The target is a DUF3599 family protein.

Target sequence: MSFQLPPIPEAILNTEVTITSNSGCDDFGNLLPDAINKSMFRYEFEKLVNKTQEGLNIRYIVNLFCNKLNFVVSEGDNVSFVIPDYCLIKGVVQSVSFPPNPDGSIHHFEIVVGEVTEHEL

Starting minibinder sequence: DLRDRLAIAIWLAYMAVRKGRGKRGAEKAVARIIERLRSKGEEDLRELYEALKNALEQGDYDKIIEILQ

Predicted complex (target, then binder):
Amino acid sequence: MSFQLPPIPEAILNTEVTITSNSGCDDFGNLLPDAINKSMFRYEFEKLVNKTQEGLNIRYIVNLFCNKLNFVVSEGDNVSFVIPDYCLIKGVVQSVSFPPNPDGSIHHFEIVVGEVTEHEL
Amino acid sequence: DLRDRLAIAIWLAYMAVRKGRGKRGAEKAVARIIERLRSKGEEDLRELYEALKNALEQGDYDKIIEILQ
């Protein structure tokens, strides 16, 4: 689907999210430091319900939305952000999608974060 | 400005419907509202904005879906 909404209003992209990815090794086998990147996102929690032979399987994910990313985000990257006065959220990137504009350029980014855990501040 | 406020309201409504009805349901609702907006004048846009704003403030997801159809 080409996405026909306007760009996501900046007023609702109000959460700084930290995304940490493994940088691998240099040509000599030495571990490189993890890449740590931060950007402003809108987060939305979502309940996923799957029916199985054993009953309902219920889990929670976080969807992250933004208009632009200046760094690569990949499956397996670590995600963290703070919900003020409540908790620290941690999770793992499970997918990245980028719905296109009618002209084929990227409209915005959506990141599905799974393995979501809450931690005391 | 009405256009900016309407964009916020529509995005919040899309995200709310996405949580309740899934991604595909939200995409269908958005496609319909965009088509309606193409032919609307400023007063109709204000009515749409006020209806969406009120439904969002009340957390009335059934009403949000009704407005978007």

Every structure and effect described here is computed, and no binding was measured.

Would the binder mutations D1->S, A7->D and I34->A strengthen its grip on the target? Yes, predicted binding strengthens, and this design becomes the running best. In the binder's first helix, D7 rests against target P6, which alanine only grazed. In the second helix, A34 settles against target Q4 and binder I33 gains contact with target L5, perhaps because a smaller side chain lets the helix approach. Binder L12 loosens its contact with target I12, and binder position 1 stays clear of the target. No single mutation can take the credit.

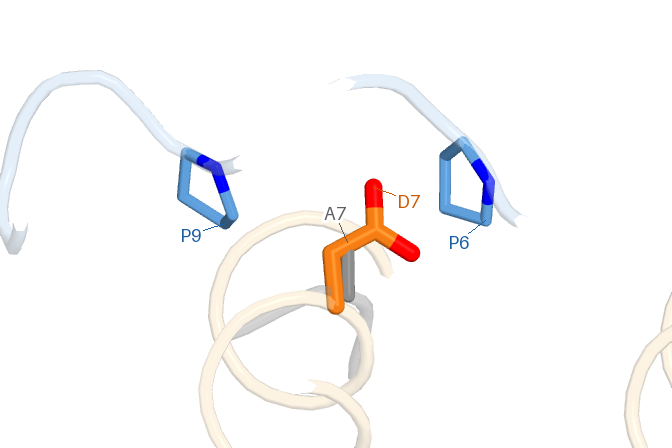
Binder A7->D beside target P6 and P9, with the old side chain gray, the new one orange and target residues blue. Only one of the repeated predictions is pictured each time, with dashes for its possible hydrogen bonds; a bond that most other predictions lack is treated as absent in the text.

Does the L12->F, Y14->R, I33->P variant gain or lose affinity compared with the running best? It loses a great deal of predicted affinity, and no reliable complex emerges. Binder Y14 had leaned on target F3 and hydrogen-bonded to target E110, while binder I33 covered target L5. Arginine gives up the aromatic ring and proline tends to break helices, but the larger residue at binder position 12 could also be responsible.

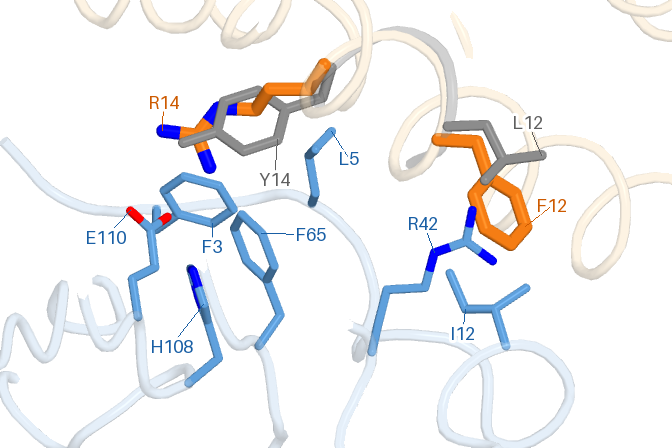
Binder Y14->R and L12->F, overlaid on the running best's pose, with target F3, L5, I12 and E110.

Has the K19->V, K23->H, A34->T version improved on the running best? No, modelled binding has declined sharply. Binder V19 touches target E46 but cannot keep lysine's salt bridge to target E44. Binder H23 loses both the hydrogen bond to target S97 and the salt bridge to target E110. Binder T34 only brushes target Q4, and binder I33 leaves target L5. Binder M15 shifts from target E44 toward target I8 and I12. Removing positive charges from an acidic surface is one plausible cost.

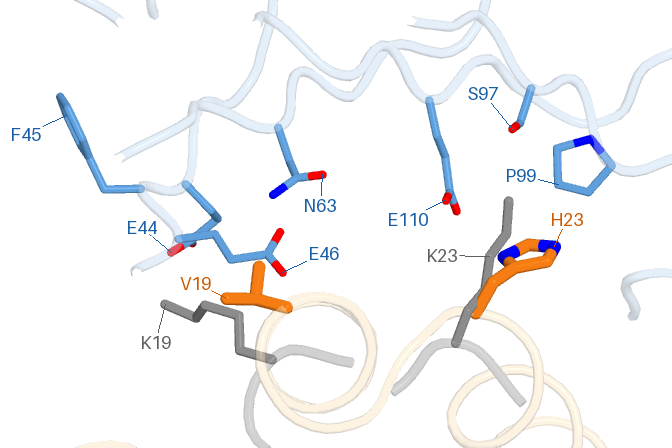
Binder K19->V and K23->H with target E44, E46, S97 and E110.

What's the binding outcome of D7->E with L12->F? A large predicted reduction, with no dependable placement of the binder. Binder D7 had sat against target P6, and binder L12 at the fringe of target I12 and R42. Both replacements are larger, so crowding is possible, though the old contacts don't settle the cause.

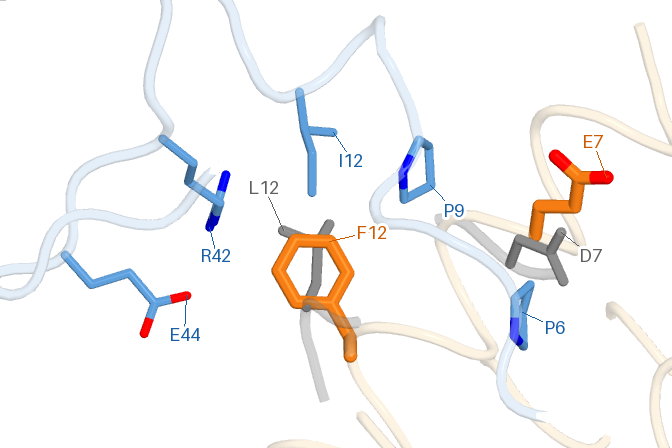
Binder D7->E and L12->F with target P6, P9, I12 and R42.

Is the D7->N, A34->V variant predicted to be the better binder here? No, it is predicted to be worse. Binder N7 only skims target P6 and P9. Binder V34 loosens the contact with target Q4, and binder I33 again comes away from target L5. Isoleucine, threonine and valine at position 34 all coincide with that missing contact, suggesting that branched side chains hold the second helix off the target.

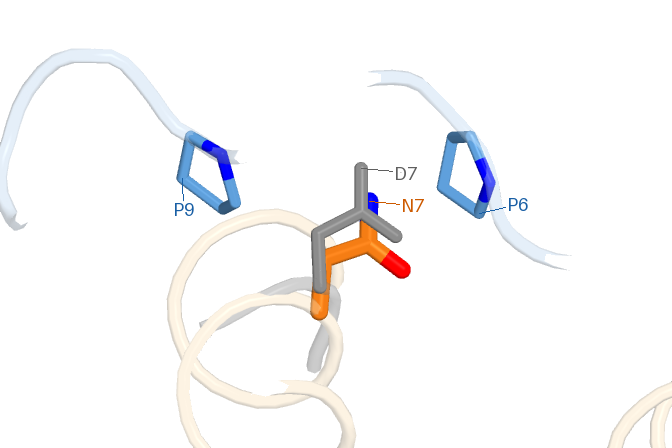
Binder D7->N beside target P6 and P9.

Would M15->L and K23->E strengthen the binder's hold? No, the computed grip weakens. Binder L15 keeps methionine's contacts with target R42, E44 and F65, and binder W11 adds a hydrogen bond to the backbone of target P7. Binder E23, however, loses lysine's links to target S97 and E110. An acid near an acidic target residue is the likelier culprit, although this step does not isolate it.

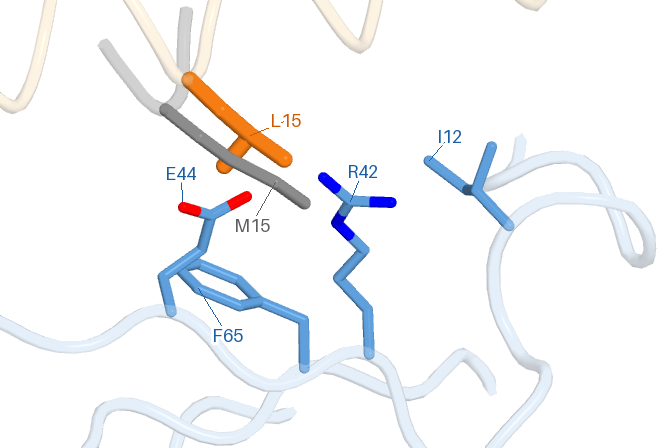
Binder M15->L with target I12, R42, E44 and F65.

Does the I10->F, M15->V variant gain or lose affinity? Its expected affinity falls steeply, and the complex becomes uncertain. Binder I10 had lain against target L5, where a rigid ring may not fit. Valine, shorter and less suited to a helix, may fail to span target R42, E44 and F65 as binder M15 did.

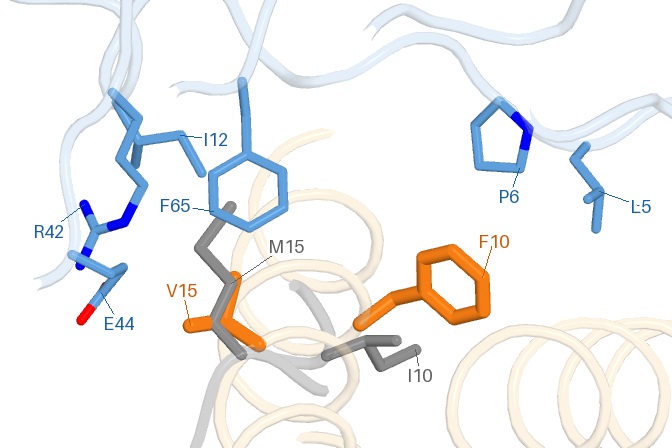
Binder M15->V and I10->F with target L5, R42, E44 and F65.

Compared with the running best, does the K23->Y, E27->S, V30->M version bind better? No, predicted binding has declined. Binder Y23 trades lysine's polar links for contact with target P99, and binder S27 loses a faint touch on target M1. Binder M30 keeps target L5 but loses target F3, while binder I33 slips off target L5. New contacts from binder Y14 to target E110 and from binder K19 to the backbone of target F45 apparently don't compensate.

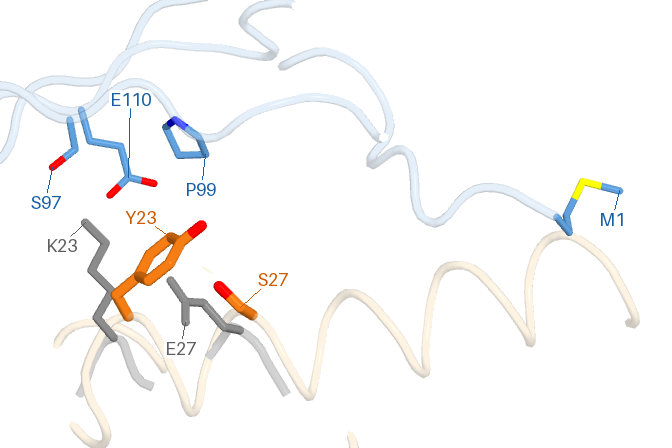
Binder K23->Y and E27->S with target M1, S97, P99 and E110.

What's the binding outcome of E27->H with L37->F? A large reduction in modelled binding. In the binder's second helix, H27 now reaches target L5, while F37 loses leucine's slight touch on target P6. Binder R18 even gains a salt bridge to target E46. These contacts don't explain the drop.

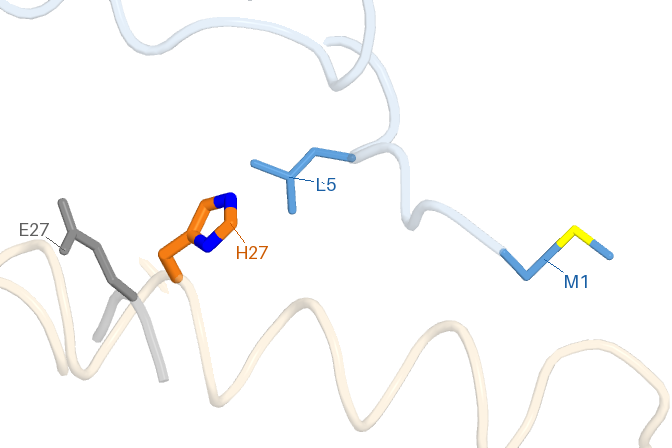
Binder E27->H with target M1 and L5.

Is the I8->F, I33->E variant predicted to be the better binder? No, it is predicted to be much worse. Binder F8 keeps isoleucine's contacts with target P9 and I12. Binder E33 abandons target L5, as does binder V30, while binder A31 meets target F3 and forms a backbone hydrogen bond with target Q4. Binder M15 also picks up target I12. A charge beside the greasy target L5 may be what rearranges this region.

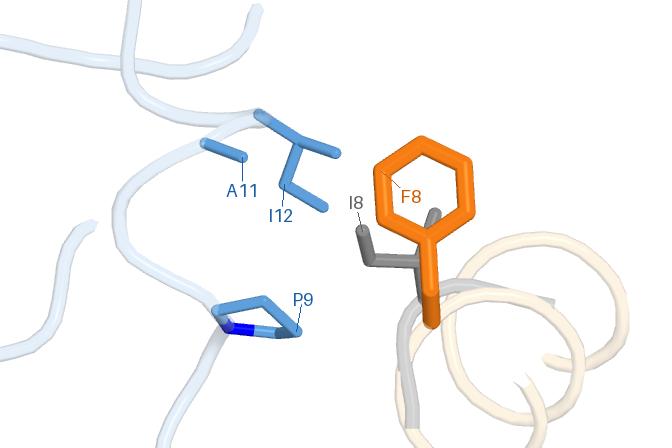
Binder I8->F with target P9, A11 and I12.

Would W11->I and R38->L strengthen the grip? No, the predicted grip weakens greatly, leaving no trustworthy arrangement of the two chains. Binder W11 had nestled among target F3, L5, I8, P9, H107 and H108 and hydrogen-bonded to the backbone of target P6. Isoleucine offers neither the broad ring nor its NH donor, which probably matters most. Leucine also cannot replace the hydrogen bond from binder R38 to target Q4.

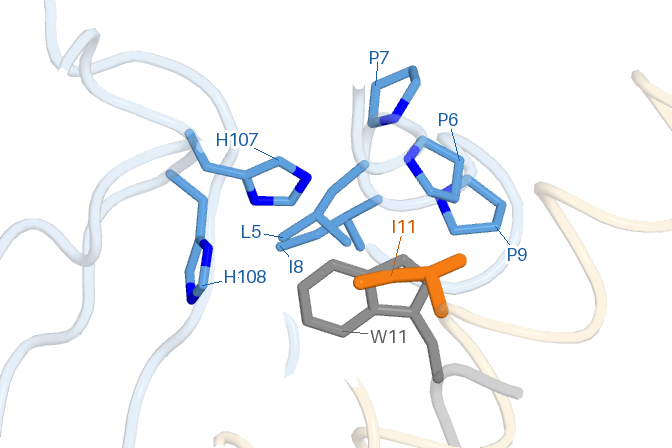
Binder W11->I with target L5, P6, I8, P9, H107 and H108.

Does the R3->K, R18->E, E27->W variant gain or lose affinity? It loses heavily in predicted affinity and has no well-defined pose. Binder R3 and E27 had been peripheral, just reaching target P6 and M1 respectively. Binder R18 had lain across target F65 and formed a salt bridge with target E110. Reversing its charge would replace attraction with repulsion, though the bulky tryptophan may contribute too.

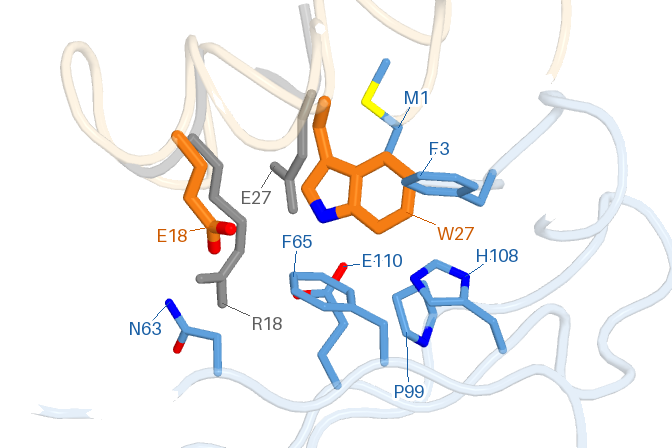
Binder E27->W and R18->E, overlaid on the running best's pose, with target M1, F65 and E110.

Has the M15->Q, V30->K, A31->G version improved on the running best? No, computed binding has declined drastically, and the binder cannot be placed with certainty. Glutamine puts a polar group where binder M15 met target F65, and lysine brings a long, charged side chain where binder V30 met target F3 and L5. Binder A31 had no lasting contact, but glycine may loosen its helix.

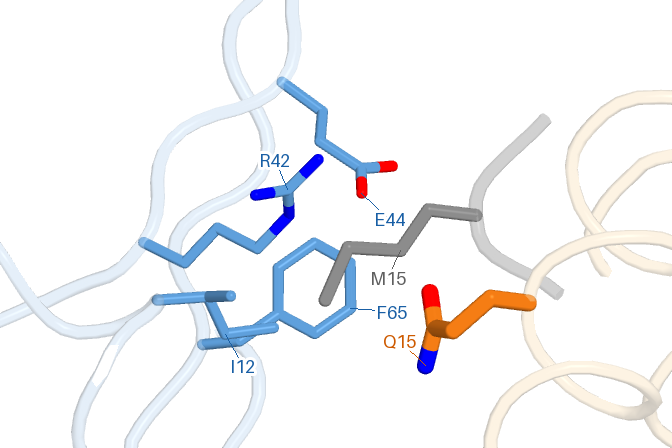
Binder M15->Q with target I12, R42, E44 and F65.

What's the binding outcome of R18->E with K19->Y? A large predicted reduction, without a credible complex. These neighbors in the binder's first helix had formed salt bridges, R18 to target E110 and K19 to target E44. Both positive charges disappear and a negative one arrives, which probably suits this acidic face of the target poorly.

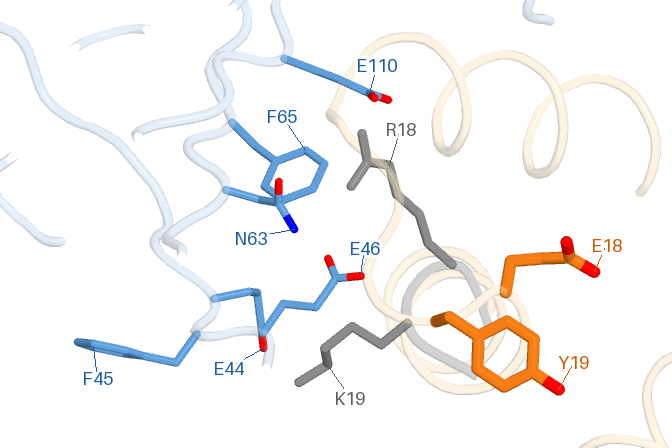
Binder K19->Y and R18->E, overlaid on the running best's pose, with target E44, E46, F65 and E110.

Is the I8->Q, M15->F, R18->H variant predicted to be the better binder? No, it is predicted to be worse. Binder Q8 retains target I12 but loses target P9. Binder F15 keeps methionine's partners and adds target I12. Binder H18 still lies against target F65, but its link to target E110 is now a hydrogen bond instead of a salt bridge. The lost charge and the reduced nonpolar cover at position 8 are both possible causes.

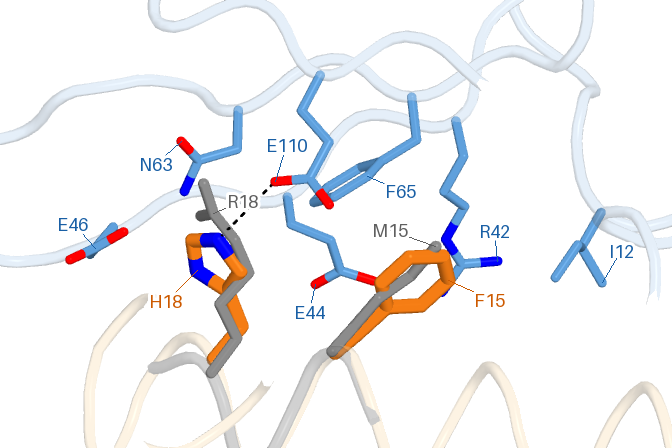
Binder M15->F and R18->H with target I12, R42, E44, F65 and E110.

Would I10->V and R18->W strengthen the binder's hold? No, the modelled grip is far weaker. The shorter binder V10 no longer reaches target L5. Binder W18 keeps neither of arginine's partners, target F65 and E110, and binder K19 loses its salt bridge to target E44. Bulk alone seems a poor substitute for arginine's flexible stem and charged tip.

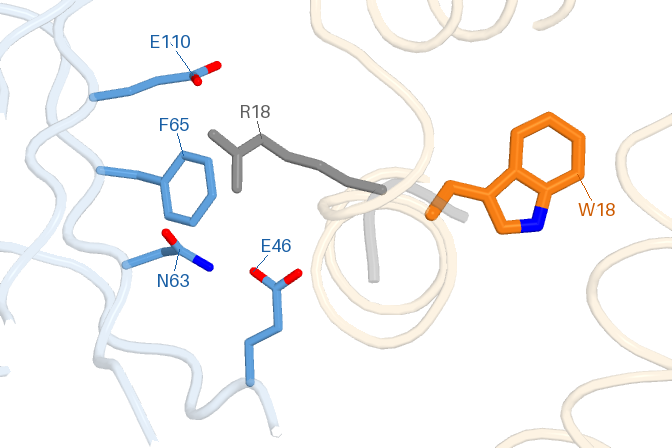
Binder R18->W with target E46, N63, F65 and E110.

Does the V30->S, R38->K variant gain or lose affinity? It gains predicted affinity and becomes the running best. Binder S30 remains against target F3 and L5, while binder K38 gives up arginine's hydrogen bond to target Q4. Binder Y14 now also rests on target E110, and binder K23 loses its salt bridge to that residue. These contacts don't clearly explain the gain. Since the longer methionine and lysine at position 30 appeared in poorer variants, small size may help there, but neither mutation is tested alone.

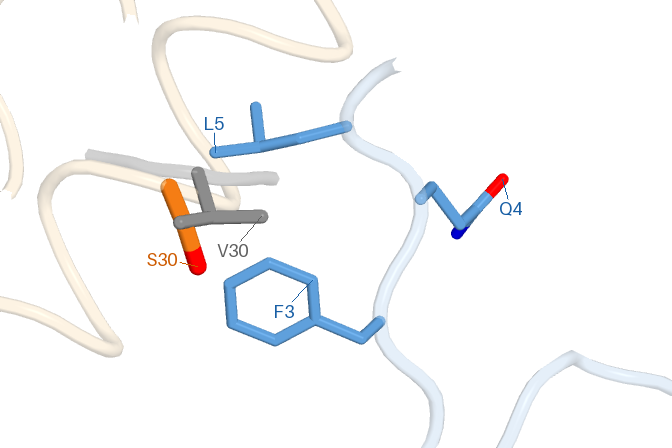
Binder V30->S with target F3, Q4 and L5.

Compared with the running best, does the I10->V, L12->F, S39->D version bind better? No, predicted binding has declined markedly. Binder V10 only grazes target L5, binder F12 presses against target I12 and R42, and binder position 39, in a loop, stays away from the target. Binder W11 moves toward target I12 and F65, losing target P7, H107 and its hydrogen bond to the backbone of target P6. Binder K23 regains its salt bridge to target E110, without rescuing the design. Displacement of the tryptophan is a plausible cause.

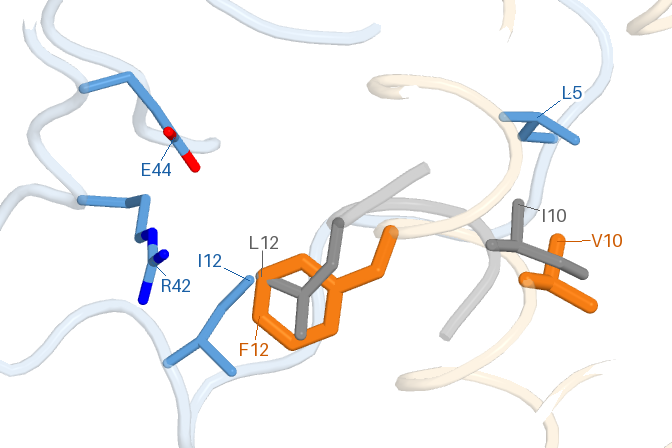
Binder L12->F and I10->V with target L5, I12, R42 and E44.

The best design overall carries D1->S, A7->D, V30->S, I34->A and R38->K. It is predicted to bind far better than the starting design, with a confidently modelled interface.

Final sequence: SLRDRLDIAIWLAYMAVRKGRGKRGAEKASARIAERLKSKGEEDLRELYEALKNALEQGDYDKIIEILQ

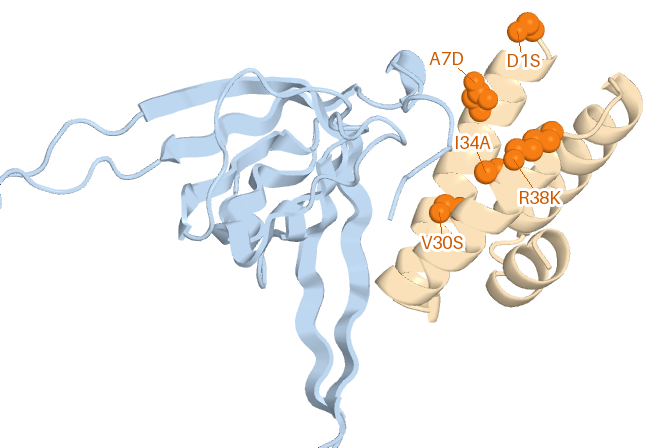
The final complex, with the target pale blue, the binder pale orange and side chains that differ from the start as orange spheres.

The predictions favor a binder that holds both the target's N-terminal stretch and its acidic strands, although mutations always came in groups, so each preference is an inference. Binder W11 is central, supplying a broad ring and a hydrogen bond to the backbone of target P6. Around it, binder I8 covers target P9 and I12, binder I10 and I33 cover target L5, and the aromatic binder Y14 meets target F3, L5 and E110. Binder D7 sits against target P6, and the small binder S30 and A34 fit alongside target F3, Q4 and L5.

On the strands, the predictions favor a long nonpolar side chain, binder M15, across target R42, E44 and F65. They favor positive charge beside it, with binder R18 pairing with target E46 and E110 and binder K19 with target E44. Binder K23 hydrogen-bonds to target S97, while its salt bridge appears dispensable.

The predictions argue against acids at binder positions 18 and 23, phenylalanine at 12, and shrinking the side chains at 10 or 11. They also disfavor long side chains at 30, proline or glutamate at 33, and branched side chains at 34.